The target is Enhancer of rudimentary homolog, from Chlorophyta.

Target sequence: MVSARSSLPPDIAHARLFPPLGLLLREIRCDETVIDLLTRVPVTFHQADNRHTIILVQTTSNKKSRTFMDFEKVSMAMDGVCTMFEKRLKEMYPHMKDITYDIADLYNYVDALADLSAMVYEPKINAYLPYNKEWVKKKAFAHLKRQAGQ

Starting binder: MRRFQREYEKLSEEEQERLYDAMSVLVKNGVPLFVPEFLEGMSAEEAKRLALRAAGRVKARQQ

Predicted starting complex, target first:
């Protein structure tokens, strides 16, 4: 008999019957509904040379401020983070023609966010790897330096 | 492309909250999200070893 691994419906059967997936889900205490949601939201939109990047963000302490953004590449995701900050600056200073900022301004904005993190697709293991707020800050800085010719 | 974001936006408010919570817990604990097709055909022991190796790799990359 094939054990509960390869012949079952993909994610729900794997989560309940395979210890490694069950280990992954034990820490988040997922049930069948959560696993089904994870499989219905497509995580397959990746290209061979791209690292599809999902940004998790919560801008205020209100959980309704939560959202996802996603991009084909890490660099595009860092543009997205910077754009989010620039939009906030525009809201704060709506009458300024030109808004400039330095890295300290960006870091202060990111540090004030209730949550910021990323899931980046790694083709070699066919999985999204998680990265915290500090990683996002470093990548956004490196991205801005490259745009400035550094 | 923003296909993940667009699919998320189609979900109910309750489904959105559950999905965000689930992925946030994965991030907080350094746990990878495996693509389902990759897991097909893998034995339970193989999947366990892969998850543990990937988890270790994530910690090293973040340090």
């Amino acid at each position: 008999m094939v054990s509960a691994r390869s012949s079952l419906p993909p994610d729900i059967a794997h989560a309940r019957l395979f210890p490694p997936l069950g280990l992954l889900l034990r820490e988040i205490r997922c049930d069948e509904t959560v696993i089904d949601l994870l499989t219905r939201v497509p995580v397959t939109f990746h290209q061979a040379d791209n690292r599809h990047t999902i940004i998790l963000v919560q801008t205020t302490s209100n959980k309704k401020s939560r959202t996802f953004m996603d991009f084909e590449k890490v660099s595009m995701a860092m543009d997205g983070v910077c754009t989010m900050f620039e939009k906030r600056l525009k809201e704060m200073y709506p009458h300024m023609k030109d808004i400039t900022y330095d890295i300290a301004d960006l870091y202060n904005y990111v540090d004030a966010l209730a949550d910021l993190s990323a899931m980046v697709y790694e083709p070699k293991i066919n999985a999204y790897l998680p990265y915290n707020k500090e990683w996002v800050k470093k990548k956004a800085f490196a991205h801005l330096k490259r745009q400035a010719g550094q | 492309m923003r296909r993940f974001q667009r699919e998320y936006e189609k979900l109910s408010e309750e489904e959105q909250e559950r999905l965000y919570d689930a992925m946030s817990v994965l991030v907080k604990n350094g746990v990878p999200l495996f693509v389902p097709e990759f897991l097909e055909g893998m034995s339970a022991e193989e999947a366990k070893r892969l998850a543990l190796r990937a988890a270790g790799r994530v910690k090293a990359r973040q340090q």

Every structure and every effect on binding here was computed from a predicted interface, not measured.

## Step 1: Arg3Lys

The binder change Arg3Lys, in the first helix, left predicted affinity about level and was dropped. Lysine kept the positive charge and the contact with target Phe45, adding a backbone hydrogen bond to target Asp70 as the binder shifted.

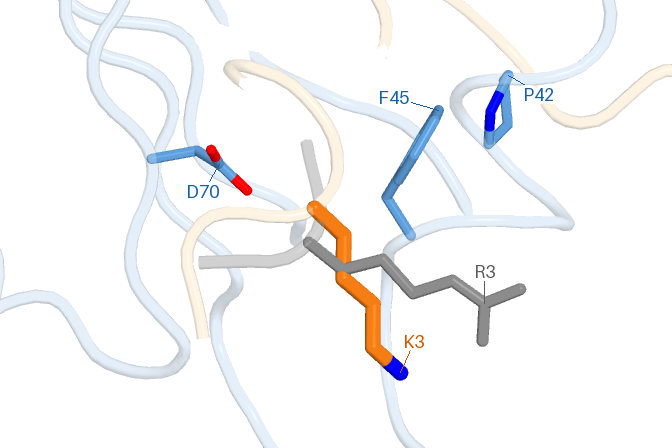
Arg3Lys near target Pro42, Phe45 and Asp70, with the old side chain gray, the new one orange and target residues blue. Each close-up shows one of several predicted models, with close polar atoms joined by dashes; the text counts only contacts that most of the models share.

## Step 2: Glu37Trp and Leu39Gln

With the loop changes Glu37Trp and Leu39Gln, the ranking held steady, so neither was kept. Neither residue at position 37 had a lasting target contact. Position 39 traded hydrophobic contact with target Leu21 for a backbone hydrogen bond to target Tyr121.

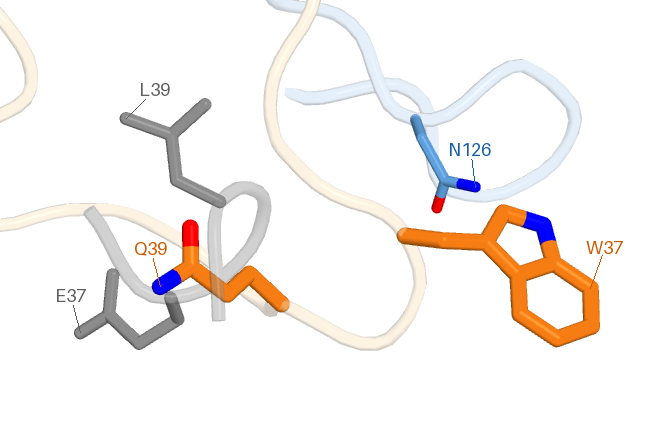
Glu37Trp and Leu39Gln, shown with target Asn126.

## Step 3: Pro32Val

Pro32Val, in the same loop, ranked far lower. Valine still met target Leu129, but the binder adopted a different pose. Proline's ring may have helped shape the loop, though the local contacts do not explain the loss.

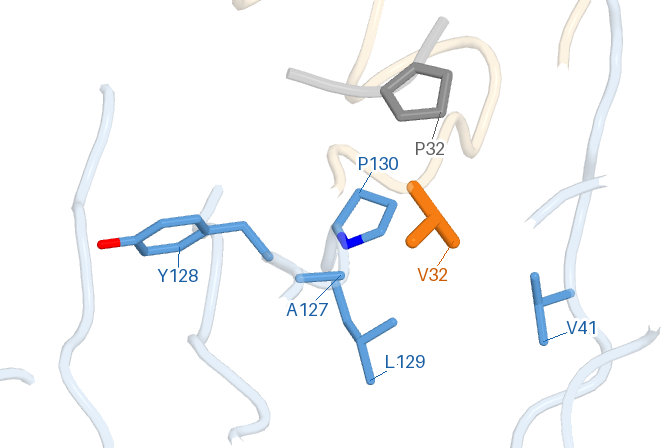
Pro32Val with target Val41 and Ala127 through Pro130.

## Step 4: Arg2Gly and Gln5Arg

Arg2Gly and Gln5Arg together raised predicted affinity and became the running best. Position 2 only grazed the target before and after. Arg5 kept glutamine's hydrogen bonds to target Phe68 and Asp70 and added one to target Thr67, while binder Arg3 gained a salt bridge to target Glu72. Either change could have been responsible.

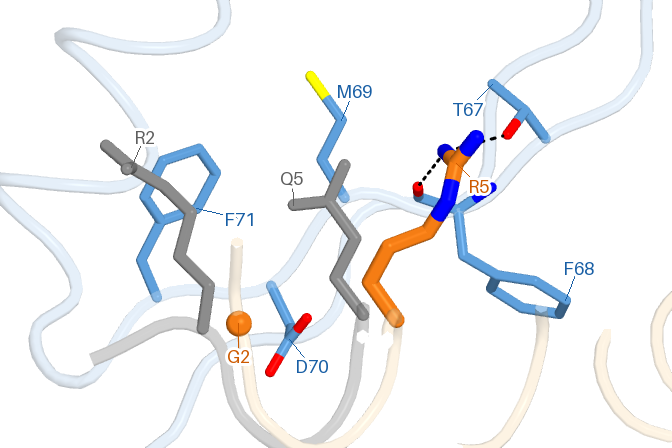
Arg2Gly and Gln5Arg beside target Thr67 through Phe71.

## Step 5: Arg3Asn and Val27Tyr

The calculation strongly disfavored Arg3Asn with Val27Tyr. Asparagine could not reproduce Arg3's salt bridge to target Glu72. Val27, in the second helix, had nestled against target Ser117, Met119 and Pro130, where tyrosine may have been too bulky. The binder could not be placed reliably, leaving both explanations tentative.

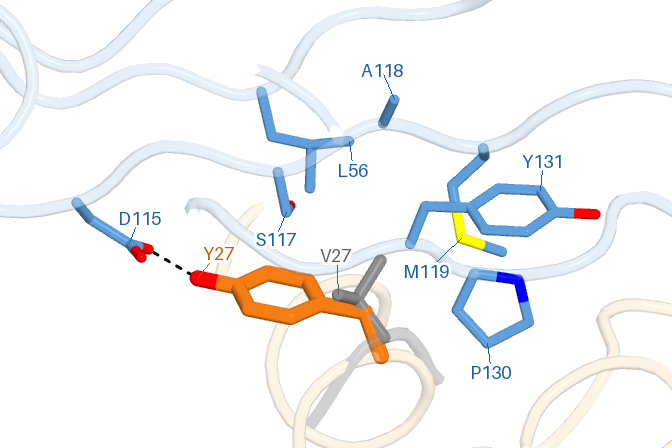
Val27Tyr with target residues including Ser117, Met119 and Pro130.

## Step 6: Gly2Asn and Val58Trp

Predicted affinity fell with Gly2Asn and Val58Trp. Asn2 gained hydrogen bonds to target His52 and Glu72, but binder Arg3 lost its links to target Asp70 and Glu72. In the third helix, Val58 had rested against target Leu129 and Pro130, whereas the larger tryptophan found no stable partner.

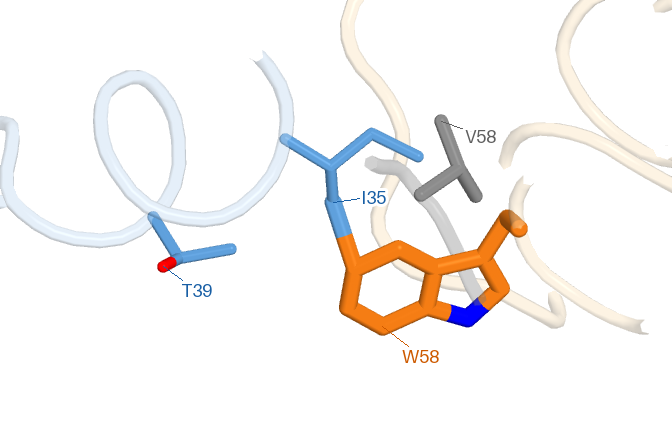
Val58Trp, shown with target Ile35 and Thr39.

## Step 7: Arg3Leu and Leu26Met

The pair Arg3Leu and Leu26Met ranked lower. Leu3 kept the backbone hydrogen bond to target Asp70 but gave up the salt bridge to Glu72. In the second helix, Leu26 had leaned on target Ile28 and Met119, while the more flexible methionine only brushed Met119 and Pro130. Either loss may have mattered.

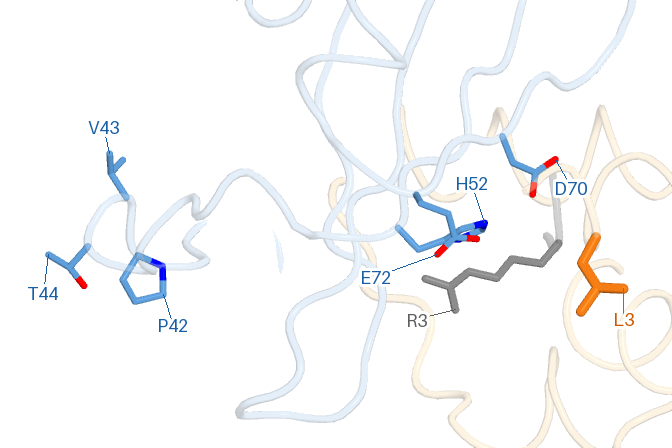
Arg3Leu with target residues including His52, Asp70 and Glu72.

## Step 8: Val31Ala

Val31Ala made little difference to predicted affinity and was set aside. Both residues merely skimmed target Ile28, Met119 and Pro130, so shortening this loop side chain probably removed little useful contact.

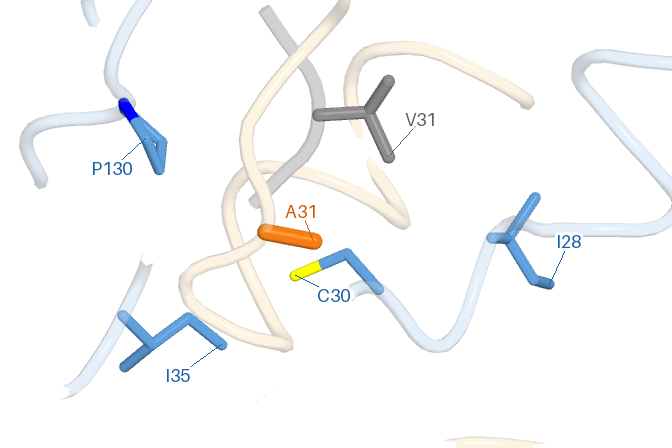
Val31Ala near target Ile28, Cys30, Ile35 and Pro130.

## Step 9: Phe38Pro

Phe38Pro was favored by the calculation and became the running best. Phenylalanine had lain against target Asn126; proline met target Tyr121 instead. As the binder resettled, its Val35 also contacted Tyr121 and its Leu39 reached target Ile54, although Arg3 lost its salt bridge. Proline's restricted backbone may have steered the loop toward these hydrophobic partners.

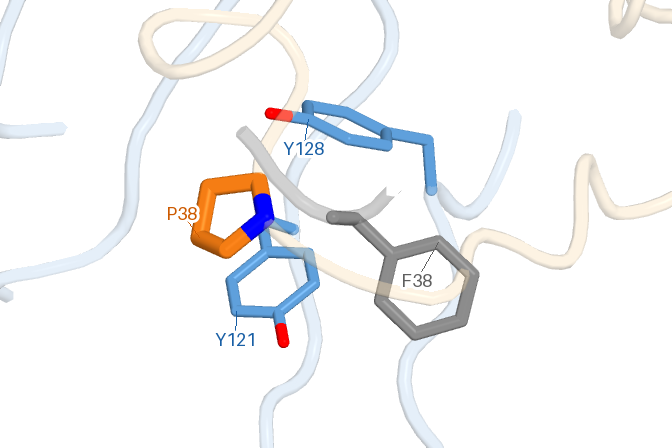
Phe38Pro with target Tyr121 and Tyr128.

## Step 10: Arg3Ile and Leu33Ala

With Arg3Ile and Leu33Ala, predicted affinity fell sharply. Arg3 had been only loosely engaged, whereas isoleucine contacted target Val41, Pro42 and Phe45. Ala33 retained leucine's backbone hydrogen bond to target Tyr128 and touched Met119. However, the binder moved, and its Pro38 and Leu39 lost target Tyr121 and Ile54 respectively, perhaps outweighing those gains.

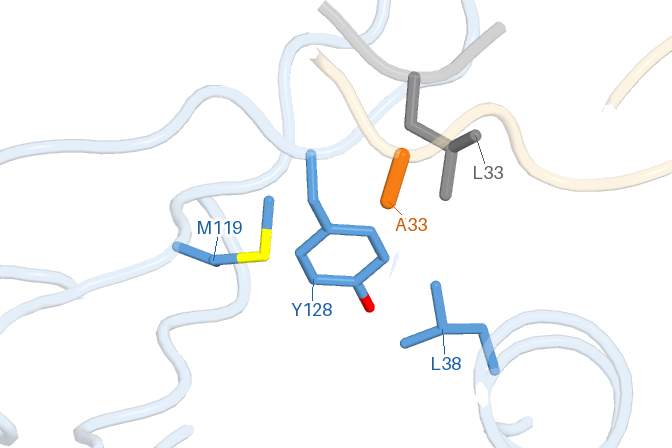
Leu33Ala near target Leu38, Met119 and Tyr128.

## Step 11: Phe4Glu

Phe4Glu, in the first helix, ranked far lower. Phenylalanine had covered target Ile54, Phe68 and Asp70, with a backbone hydrogen bond to Asp70. Glutamate held none of these, and binder Arg5 lost its hydrogen bonds too. A negative charge probably suited neither the hydrophobic patch nor the nearby aspartate.

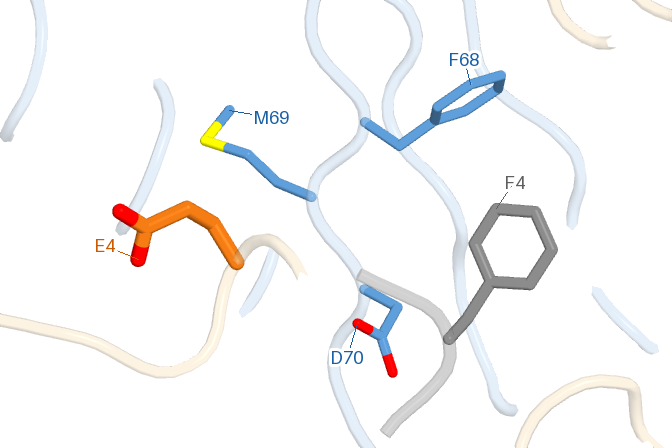
Phe4Glu beside target Phe68, Met69 and Asp70.

## Step 12: Phe4Ile and Glu40Asp

The calculation disfavored Phe4Ile combined with Glu40Asp. Isoleucine preserved contact with target Ile54 and Asp70 but lost Phe68, suggesting that the aromatic ring's reach mattered. In the loop, the shorter Asp40 still touched target His52 but lacked glutamate's hydrogen bond to it. The two effects could not be separated.

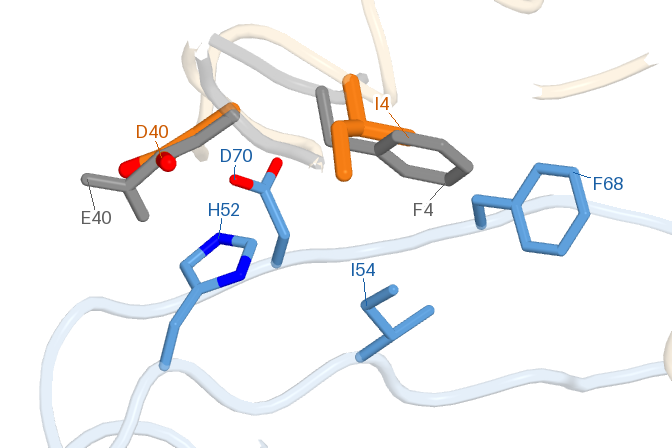
Phe4Ile and Glu40Asp with target His52, Ile54, Phe68 and Asp70.

## Step 13: Pro32Tyr

Pro32Tyr ranked about level, so proline stayed. Tyrosine extended the contact with target Leu129 to Ile125, Ala127 and Pro130, while binder Glu40 lost its hydrogen bond to target His52. Proline was therefore not essential here. Tyrosine's broad ring may have compensated where valine, on an earlier design, could not.

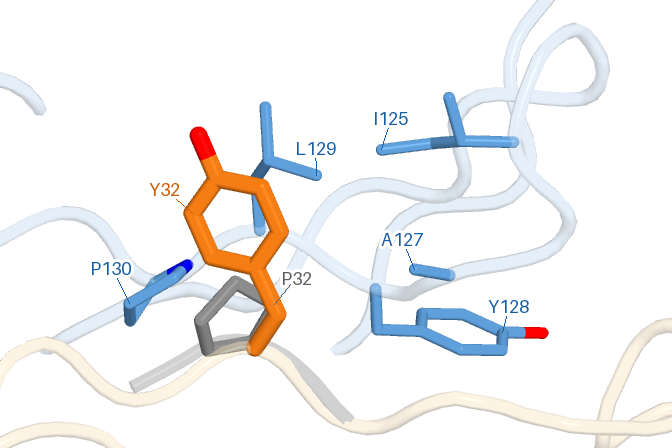
Pro32Tyr with target Ile125 and Ala127 through Pro130.

## Step 14: Arg5Gln

The reversal Arg5Gln left predicted affinity essentially unchanged, and arginine was retained. Both residues hydrogen-bonded to the backbone of target Phe68 and, through their own backbone, to Asp70. The positive charge seemed dispensable, hinting that Arg2Gly mattered in step 4, although the loop had changed since.

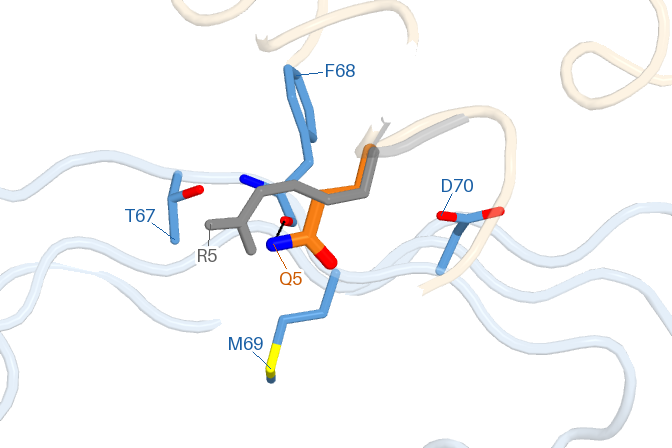
Arg5Gln beside target Thr67 through Asp70.

## Step 15: Phe34Glu

The calculation was largely indifferent to Phe34Glu, which was not adopted. Phenylalanine had rested on target Ala127, while glutamate only grazed Asn126 and Ala127. Unlike the ring at position 4, this one apparently contributed little.

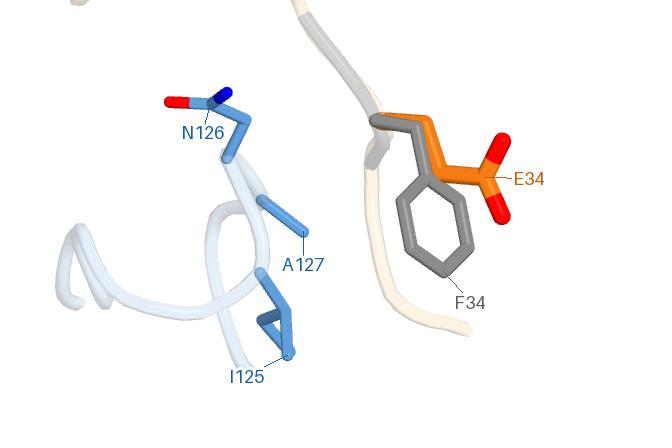
Phe34Glu near target Ile125, Asn126 and Ala127.

## Step 16: Val31Trp

Val31Trp lowered predicted affinity. Like valine, tryptophan made only glancing contact with target Met119 and Pro130, but the binder shifted and its Glu40 lost the hydrogen bond to target His52. Since alanine had been tolerated, the added bulk may have been the problem.

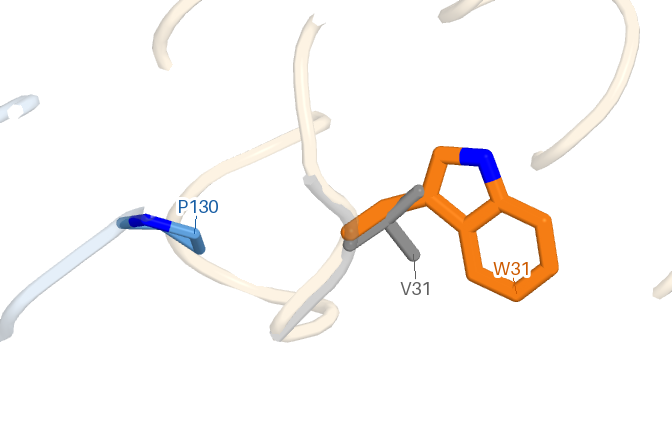
Val31Trp near target Pro130.

## What the predictions favor

The best design overall came from step 9, carrying Arg2Gly, Gln5Arg and Phe38Pro. It ranked far higher than the start, with a confidently predicted interface.

Final binder: MGRFRREYEKLSEEEQERLYDAMSVLVKNGVPLFVPEPLEGMSAEEAKRLALRAAGRVKARQQ

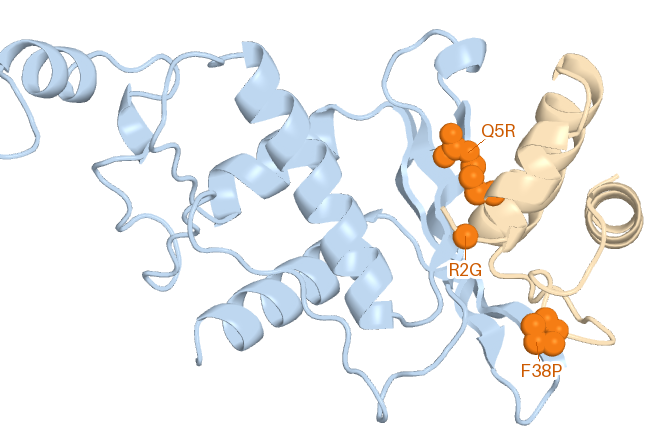
The final complex, with the target pale blue, the binder pale orange and side chains that differ from the start as orange spheres.

The predictions favor hydrophobic cover over target Ile54, Phe68 and Met119. Binder position 4 did best with phenylalanine, joined by Tyr8, Leu19, Met23, Leu26 and Val27. Binder Tyr20 added both aromatic contact and hydrogen bonds, to target Val57 and Asp115. Of these supporting residues, only Leu26 and Val27 were varied, each alongside another change. Position 5 accepted either arginine or glutamine, both able to bond to the target backbone.

In the binder's loop, the favored arrangement has the backbones of Leu33 and Val35 paired with target Tyr128 and Asn126, Pro38 against target Tyr121, and a hydrophobic Leu39 reaching target Ile54. Position 32 accepted proline or tyrosine, position 31 a small side chain, and position 34 even an acid.

The predictions argue against an acid at binder position 4, valine at 32 and tryptophan at 31, and less certainly against bulky aromatics at 27 and 58.